What a LytTR family regulator asks of a 68-residue minibinder

The target is a LytTR family transcriptional regulator from Runella, and the sequence used may be just one of its domains. The binder is a 68-residue minibinder. Every pose and every verdict below is a computer model's opinion of the interface; nothing has been measured at the bench.

Target sequence: MNTQPLLTSFPASSGTHSNNSIIIPNGTRQIVIPMSQLVCMEGSGNYAYIYTSDGRRYLVSKTLKSYADILDKTVFLRVHKSWIINLAFLQDYCEDDRSLRLQGGREIAISRRRIREVCPVLRRVA
Starting binder: PEEEEEASFEMIGMSIEEFRRGMERFRRVLLRRLRGEDRERAERELRRDFPRIEREFLEERRRREAAQ

The predicted pose of the binder on its target:
């Protein structure tokens, strides 16, 4: 165990998310979200939601883009200007409807602009 | 001072008082980073969304209590 004190937070760079968790501040505490539990993220302009597999929802004061820049792109895919999904939770997709469904029943639209880069990835995973 | 300030808020397992304090802290942190029209837009977004988020919190509490 490293006994030296460290800074209270990691930068938003690759070092913060190089392991299997996202760490977000919550008052004087930190919330640790394992990547394996992160189902999807939803952008809402200046803030975002994180949805986890245990049914919890978190509001975070960062944009979806800031997370898209640091998340592992082999695991997470941005499918819409407002949505990033974890590919491990993909249940099915319909290319004609430009939509996908995640485990738990959430249905998410795929951006028209992104369909050509998104659907080949969904096809390989499915 | 290169660190970006961030707040987060979990919606499960807290009292109404804790929930409201958390929402107010989240609002303060978010708005402090924004200026001008961006701040005004974010303020409108929060005013629109926070009542719905609070209703969802209260409904979940009722559901949990009724299941006992």
């Amino acid at each position: 165990m490293n006994t030296q004190p460290l800074l209270t937070s990691f930068p938003a760079s690759s070092g913060t998310h190089s392991n299997n968790s996202i760490i977000i501040p919550n008052g004087t505490r930190q919330i640790v979200i394992p990547m394996s539990q992160l189902v999807c993220m939803e952008g809402s302009g200046n803030y975002a939601y994180i949805y986890t597999s245990d049914g919890r929802r978190y509001l975070v004061s960062k944009t979806l883009k800031s997370y898209a820049d640091i998340l592992d792109k082999t695991v997470f895919l941005r499918v819409h200007k407002s949505w990033i999904i974890n590919l491990a939770f993909l249940q099915d997709y319909c290319e004609d409807d430009r939509s996908l469904r995640l485990q738990g029943g959430r249905e998410i639209a795929i951006s028209r602009r992104r369909i050509r880069e998104v659907c080949p990835v969904l096809r390989r995973v499915a | 001072p290169e660190e970006e300030e961030e707040a987060s808020f979990e919606m499960i397992g807290m009292s109404i008082e804790e929930f409201r304090r958390g929402m107010e802290r989240f609002r303060r942190v978010l708005l402090r980073r924004l200026r001008g029209e961006d701040r005004e837009r974010a303020e409108r977004e929060l005013r629109r969304d926070f009542p719905r988020i609070e209703r969802e919190f209260l409904e979940e509490r009722r559901r949990r209590e009724a299941a006992q």

In its predicted pose, the starting design meets the target in three places. A stretch near its front, residues 6 to 12, runs along target strands: the backbones of Ala7, Ser8, Phe9 and Met11 hydrogen-bond with the backbones of the target's Ser61, Pro25, Leu59 and Arg57. Beside them, Glu6 forms a salt bridge with the target's Lys62, and Glu10 does the same with Arg56. Helix 1 lays Phe26 and Leu30 over a patch that includes the target's Tyr47 and Ser61. Helix 2 adds Leu46 and Ile53, which touch the target's tyrosines, and Glu56, which pairs with Arg57.

Each variant below is compared with the incumbent, the best design so far. The starting design is the first incumbent.

Q: What does S8G/I12D/L34F/E45R do, with mutations in the first strand, two loops and helix 2?

A: Predicted affinity rises sharply, and this variant becomes the incumbent. Gly8 keeps the backbone pairing with the target's Pro25 but gives up the serine side chain's contacts with Ile24 and Pro25. Asp12 replaces packing on Arg56 with a salt bridge to Arg57, a natural match of opposite charges. Phe34 still packs on Asn46, and residue 45 has only loose contact either way. The four mutations arrive together, so none can claim the gain.

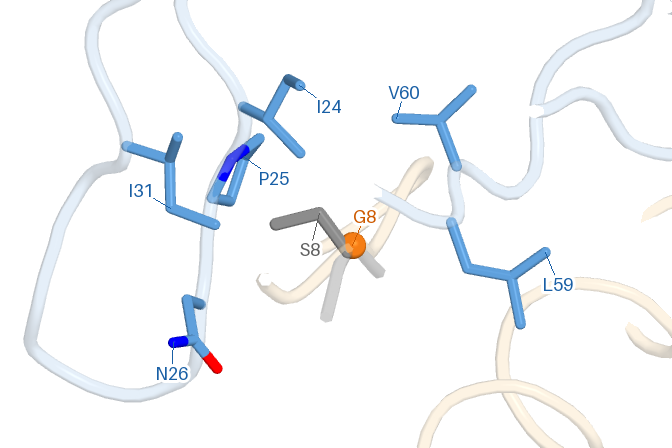
S8G on the binder, with the old side chain in gray, the new one in orange and target residues, including Ile24, Pro25 and Leu59, in blue. Here and below, any dashes link polar atoms that lie close in one sampled model; a bond that most other predictions lack is treated as absent in the text.

Q: How does G8V/E10D/M11Y/F34M compare, with three neighboring changes in the front stretch and one in the loop after helix 1?

A: It underperforms the incumbent in silico by a wide margin and is dropped. Val8 loses the backbone bond with the target's Pro25, Asp10 loses the salt bridge with Arg56, and Tyr11 keeps no steady contact where Met11 had touched Tyr49, Arg57 and Leu59. Met34 still packs on Asn46. Nearby, Glu6 also lets go of Lys62. Valine's extra bulk at position 8 may help push the strand away, though the set doesn't isolate it.

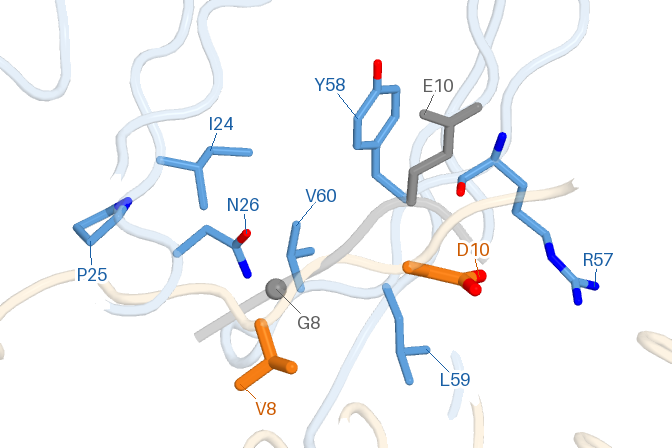
G8V and E10D on the binder, near the target's Pro25, Arg57 and Tyr58.

Q: What happens with A7H/D12W/F34E/I53F, which touches three loop positions and helix 2?

A: This variant is expected to hurt badly, so the incumbent stays. His7 keeps its backbone bonds to the target's Ser61 and adds packing on Asn26. Phe53 also touches more than Ile53 did, adding Tyr49 to Tyr47 and Leu59. Glu34 trades packing on Asn46 for a hydrogen bond. The clearest loss is at position 12, where tryptophan, having no charge, cannot replace aspartate's salt bridge with Arg57. That may contribute, but the mutations are not separated.

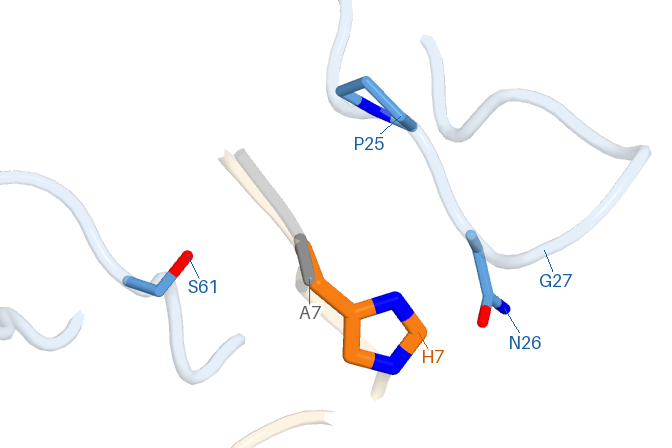
A7H on the binder, near the target's Pro25, Asn26, Gly27 and Ser61.

Q: And E4R/R25A, one mutation in the front loop and one in helix 1?

A: Predicted affinity stays about level, and the incumbent is kept. Glu4 sat loosely near the target's Gly27, and Arg25 near Pro25, Asn26 and Gly27; neither replacement makes a steady contact. With so little to lose, a flat result is unsurprising.

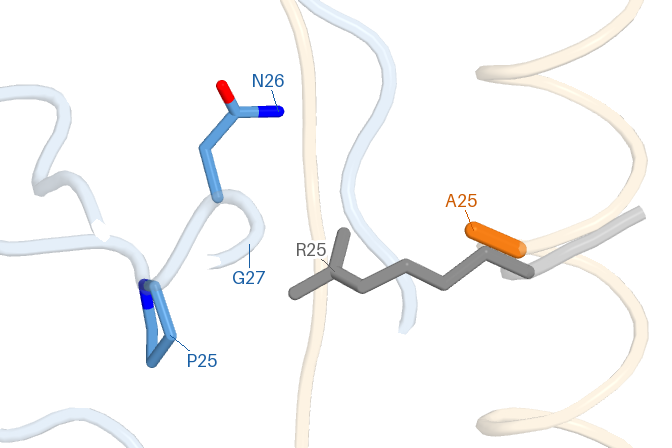
R25A on the binder, near the target's Pro25, Asn26 and Gly27.

Q: What does D49E/F57W change on helix 2?

A: It outperforms the incumbent in silico and takes its place. Glu49 keeps the hydrogen bond to the target's Tyr47 but not aspartate's packing there, while residue 57 stays loosely near Arg57. Elsewhere, Asp12 gains a hydrogen bond to Arg57's backbone and Arg33 gains contacts with Ser61, but Arg52 and Glu56 lose hydrogen bonds to Tyr49. This mixed ledger doesn't explain the gain, nor does it say which mutation matters.

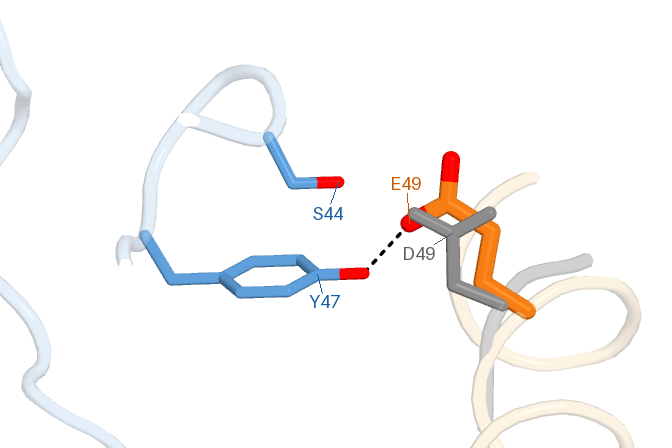
D49E on the binder, near the target's Ser44 and Tyr47.

Q: How does R52K/I53G fare, with two adjacent changes on helix 2?

A: The pair is computed to be strongly unfavorable and is not carried forward. Ile53 packed on the target's Tyr47, while Arg52 was only loosely placed near Ser44 and Tyr47. Afterward, neither position has a steady contact, and Glu60 and Arg64 farther along the helix lose theirs too. Glycine has no side chain to fill isoleucine's place, which probably costs something here.

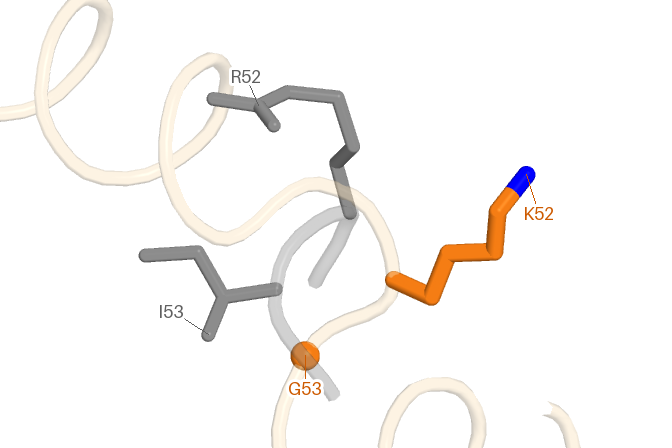
I53G and R52K, with the old binder laid onto the new pose; no target residue is close enough to be drawn.

Q: What about A7M/L30Q/R45F/R64K, spread over the front loop and both helices?

A: Predicted affinity falls steeply, and the incumbent stands. Met7 keeps the backbone bonds to the target's Ser61 and adds packing on Asn26. Phe45 swaps a hydrogen bond to Ser44's backbone for packing on Ser44, Tyr47 and Leu59. Lys64 loses arginine's hydrogen bond to Gly55's backbone. Gln30 keeps Tyr47 but no longer packs on Asn46 or Ser61; a polar side chain may suit this spot less well than leucine. The blame stays shared.

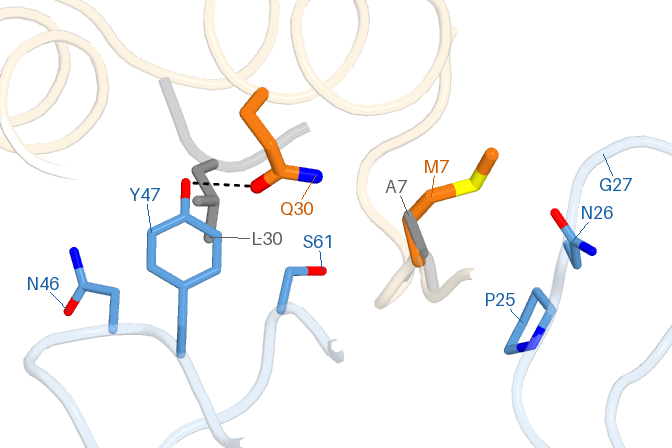
A7M and L30Q on the binder, near the target's Asn26, Asn46, Tyr47 and Ser61.

Q: Does F26Y/R64I, one mutation on each helix, alter the picture?

A: Yes, and it is expected to hurt a great deal, so it is set aside. Before, Phe26 packed on the target's Tyr47, Leu59, Val60 and Ser61, and Arg64 bonded to Gly55's backbone. The new pose is too uncertain for its contacts to be read. Tyrosine does bring a polar hydroxyl to a largely greasy patch, a possible problem, but Arg64 changed as well.

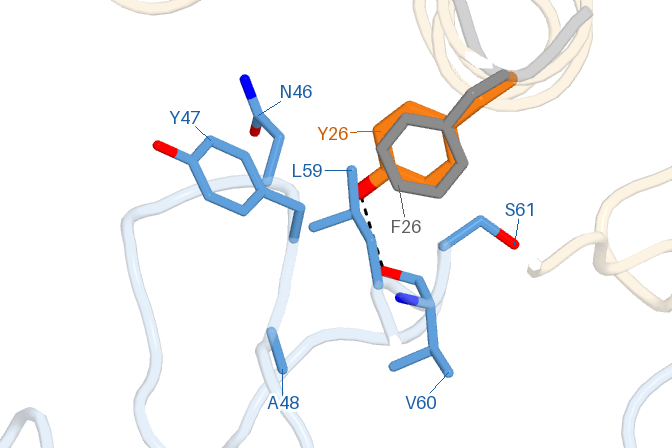
F26Y on the binder, near the target's Tyr47, Leu59, Val60 and Ser61.

Q: What does E10F/R33L do, replacing a charged residue in the strand and another in helix 1?

A: It falls far behind the incumbent in silico and goes no further. Phe10 still packs on the target's Arg56 and Tyr58 and adds Ile31, but the salt bridge is gone. Leu33 is left only loosely near Ser61, since its side chain cannot form the hydrogen bonds that arginine made there. Asp12 also loses its bonds to Arg57. Both mutations remain suspects.

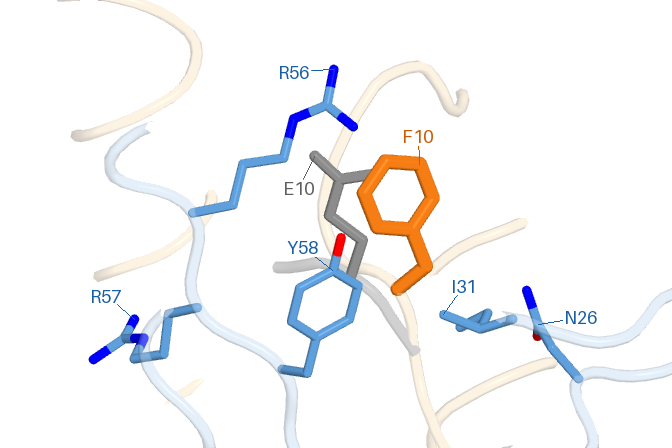
E10F on the binder, near the target's Ile31, Arg56, Arg57 and Tyr58.

Q: How does A7N/F9I/F26W/R45H score against the incumbent?

A: Much worse: the set is computed to be highly unfavorable, and the incumbent holds. Asn7 keeps both backbone bonds to the target's Ser61, and Trp26 touches the same four residues as Phe26. Ile9 keeps its backbone pairing but loses its packing on Leu59, as a smaller side chain might. His45 drops the bond to Ser44's backbone, and Arg33 and Phe50 lose contacts nearby. Which change matters most is unclear.

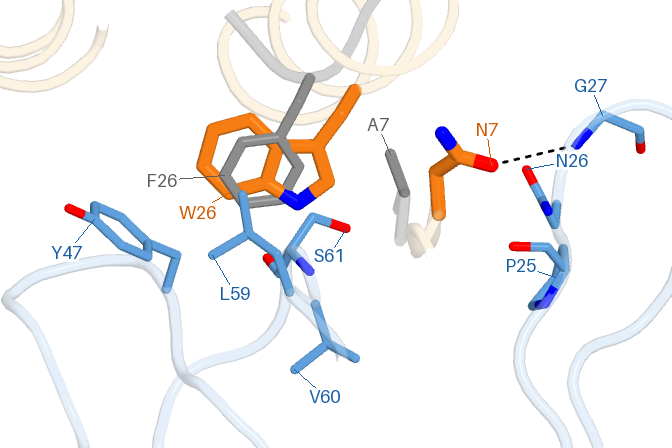
A7N and F26W on the binder, near the target's Asn26, Tyr47, Leu59 and Ser61.

Q: And A7N/V29H, in the front loop and helix 1?

A: No real change is predicted, so the incumbent is retained. Asn7 again preserves the backbone bonds to the target's Ser61, which don't depend on the side chain. Residue 29 is loosely near Ser61 before and after. Arg33 loses some of its contact with Ser61, while Gly8 and Ile53 each gain a contact, so the small shifts may roughly cancel.

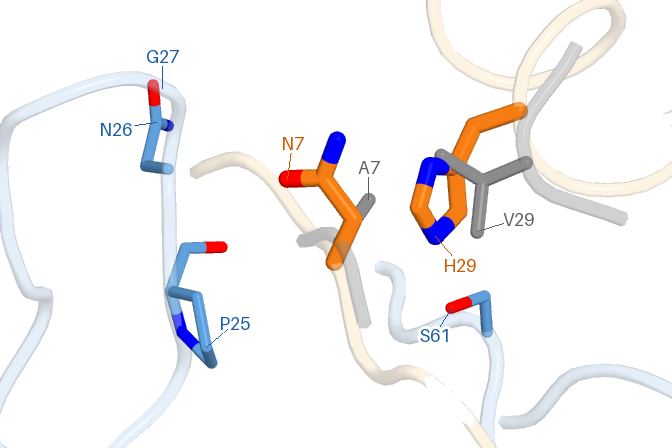
A7N and V29H on the binder, near the target's Asn26, Gly27 and Ser61.

Q: What comes of G8F/V29S, in the first strand and helix 1?

A: Predicted affinity falls, and the variant is not adopted. Phe8 packs on the target's Ile24, Asn26, Ile31 and Tyr58, yet loses the backbone bond with Pro25 that Gly8 made. Phenylalanine's size may keep the strand from sitting as close. Residue 29 goes from loose contact with Ser61 to none that is steady, so it seems a lesser suspect, though it isn't ruled out.

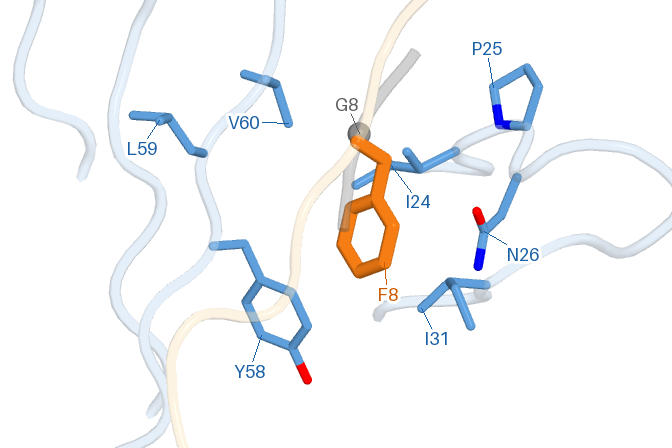
G8F on the binder, near the target's Ile24, Pro25, Ile31 and Tyr58.

Q: What is the effect of E49V/E60A, which removes two glutamates from helix 2?

A: The variant is expected to hurt, and the incumbent remains. Val49 packs on the target's Tyr47 but cannot offer the side-chain hydrogen bond that Glu49 made. Ala60 is too short to keep glutamate's packing on Arg57. Asp12, Phe50 and Arg64 each lose a contact as well, so the cost can't be assigned to one mutation.

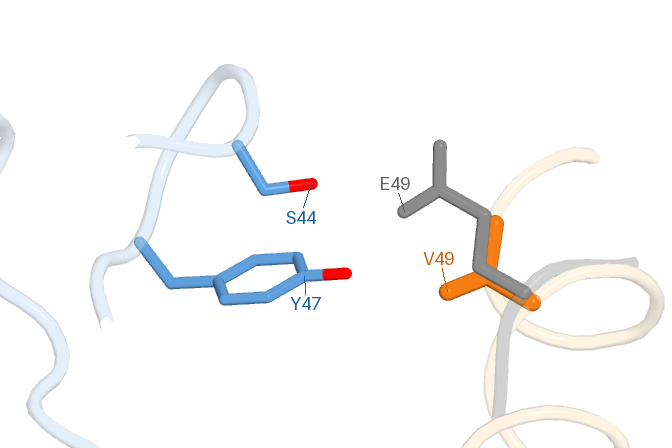
E49V on the binder, near the target's Ser44 and Tyr47.

Q: How does E6V/A7S/L30I/L46R do, with two loop mutations and one on each helix?

A: It underperforms the incumbent in silico and is left behind. Ser7 keeps the backbone bonds to the target's Ser61, Ile30 keeps all of leucine's packing, and residue 46 is loosely near Tyr47 throughout. Val6 still packs on Pro25 but leaves Lys62, whose positive charge suits glutamate better. That is a plausible cost, not a proven one, as Arg33 also loses contact with Ser61.

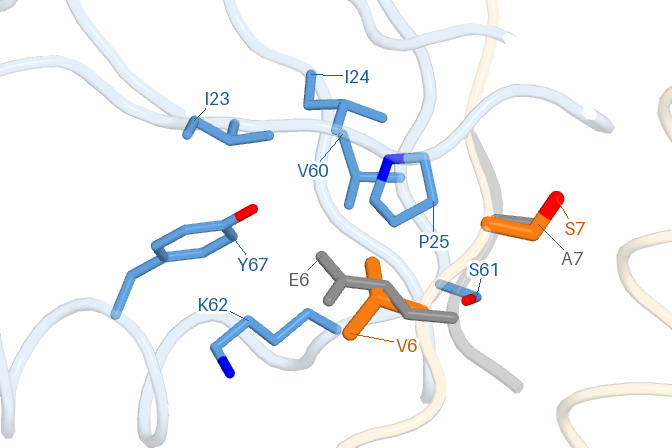
A7S and E6V on the binder, near the target's Ile24, Pro25, Ser61 and Lys62.

Q: What does E10Q/R45T reveal about the strand and helix 2?

A: The prediction barely moves, and the incumbent is kept. Gln10 packs on the target's Arg56 and Tyr58 just as Glu10 did, but without the salt bridge. Thr45 gives up arginine's hydrogen bond to Ser44's backbone. Unless the two effects offset each other, neither polar contact seems essential. Glutamine is close to glutamate in size, which may be why the packing survives.

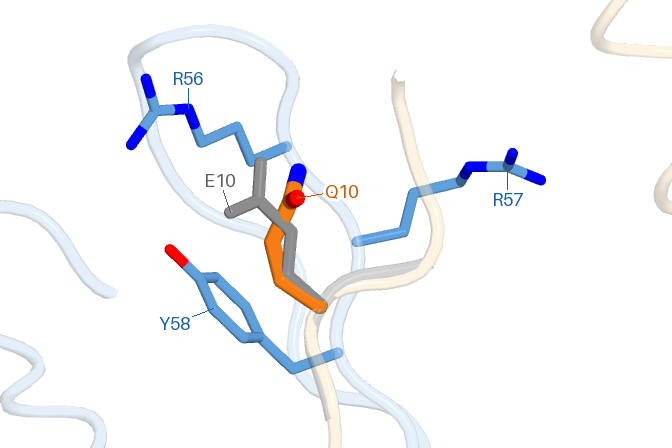
E10Q on the binder, near the target's Arg56, Arg57 and Tyr58.

Q: What about M23L/F26M, two mutations on the same face of helix 1?

A: The pair is computed to be favorable and becomes the incumbent. Met26 packs on the same four target residues as Phe26: Tyr47, Leu59, Val60 and Ser61. Leu23 has a looser hold on Leu59 than Met23 had. Methionine stays nonpolar, which fits this patch, but the listed contacts don't show where the improvement comes from.

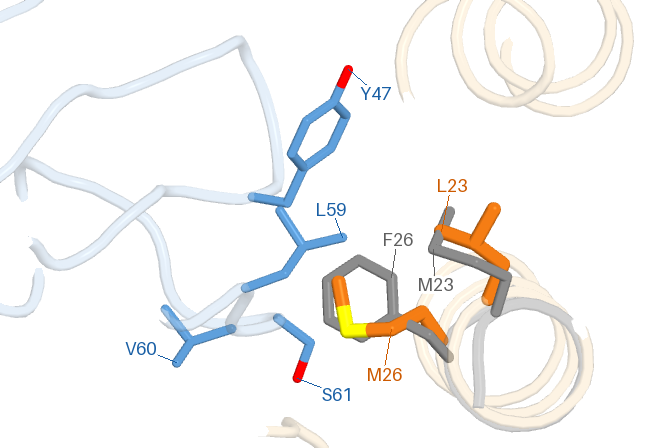
F26M and M23L on the binder, near the target's Tyr47, Leu59, Val60 and Ser61.

Q: How does E10D/D12I behave in the front stretch?

A: Predicted affinity drops, and the incumbent stays. Asp10 keeps both the packing and the salt bridge that Glu10 made with the target's Arg56. Ile12 loses the salt bridge and hydrogen bond to Arg57 and packs on Arg56 instead. An uncharged side chain cannot answer arginine's charge, so position 12 is the likelier source of the loss, though Arg64 also releases Gly55.

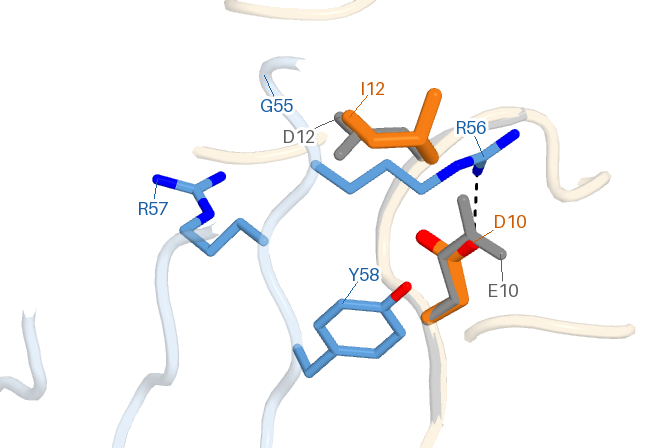
E10D and D12I on the binder, near the target's Gly55, Arg56, Arg57 and Tyr58.

Q: And I53Y/R64Q, both on helix 2?

A: This one is expected to hurt severely and is discarded. Tyr53 keeps its packing on the target's Tyr47 and Tyr49 and even adds a hydrogen bond to Ser44. Gln64 loses arginine's hydrogen bond to Gly55's backbone. One lost bond seems small beside so large a fall, so the contacts leave it largely unexplained; tyrosine's greater size may be a strain.

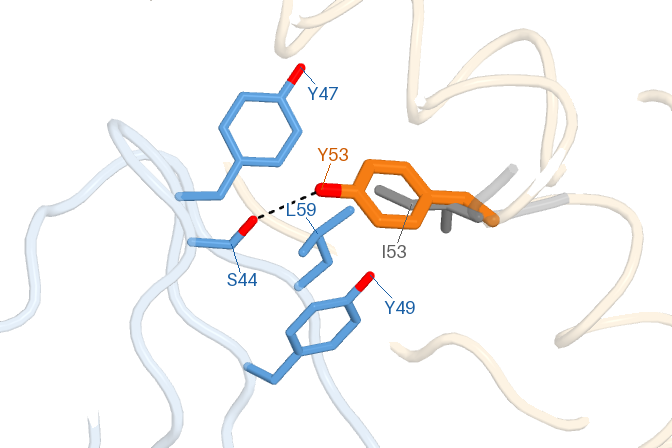
I53Y on the binder, near the target's Ser44, Tyr47, Tyr49 and Leu59.

Q: What does L30F/E60D do, with one mutation on each helix?

A: It lands far below the incumbent in silico and is rejected. Phe30 packs only on the target's Asn46, whereas Leu30 also covered Tyr47 and Ser61. Asp60 exchanges packing on Arg57 for a salt bridge. Asp12, Phe34 and Glu49 each lose a contact. The larger ring at position 30 may fit poorly, but the pair was not split.

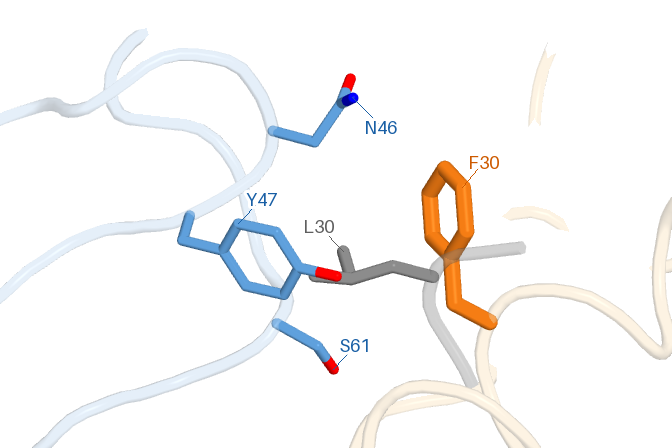
L30F on the binder, near the target's Asn46, Tyr47 and Ser61.

The best design overall is the M23L/F26M variant, predicted to be far better than the starting design. It differs from the start by S8G, I12D, M23L, F26M, L34F, E45R, D49E and F57W.

Final binder: PEEEEEAGFEMDGMSIEEFRRGLERMRRVLLRRFRGEDRERAERRLRREFPRIEREWLEERRRREAAQ

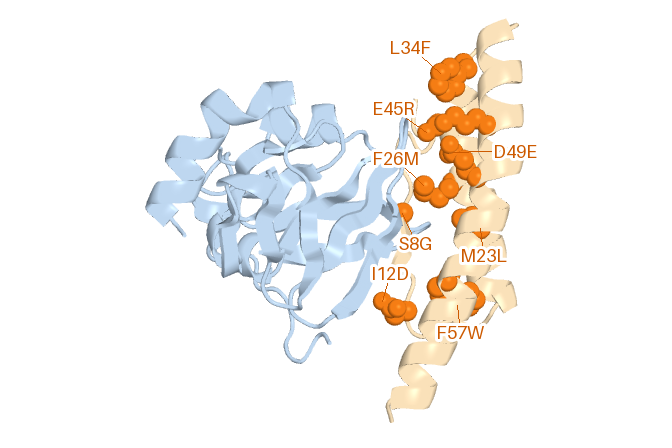
The whole final complex, with the target in pale blue, the binder in pale orange and the side chains that differ from the start as orange spheres.

So what does this target want from a binder? The predictions favor a front stretch that lies close along the target's strands. Position 8 does best as glycine: valine and phenylalanine both came with a lost backbone bond to Pro25 and a lower prediction. Position 7 makes its key bonds through its backbone, and asparagine was tolerated there in one pairing. Position 12 wants aspartate facing Arg57, since tryptophan and isoleucine both appeared in losing sets. At position 10, glutamate works and glutamine looks about as good, so the packing may matter more than the charge.

On helix 1, position 26 needs a nonpolar side chain over Tyr47, Leu59 and Val60. Methionine is favored, while tyrosine and tryptophan appeared only in variants that fell far. Leucine is the safest choice at position 30, and arginine at 33 suits Ser61. On helix 2, isoleucine at 53 looks best, as glycine, phenylalanine and tyrosine all came with large losses. Glutamate at 49 and 60 and arginine at 64 also look worth keeping, with less certainty because their replacements always came with other changes.

What to avoid is bulk at position 8, loss of the negative charge at 12, and the assumption that more contact means a better design: several variants gained packing and still fell. Most mutations were tried in company, so these are leanings to test one at a time, not rules.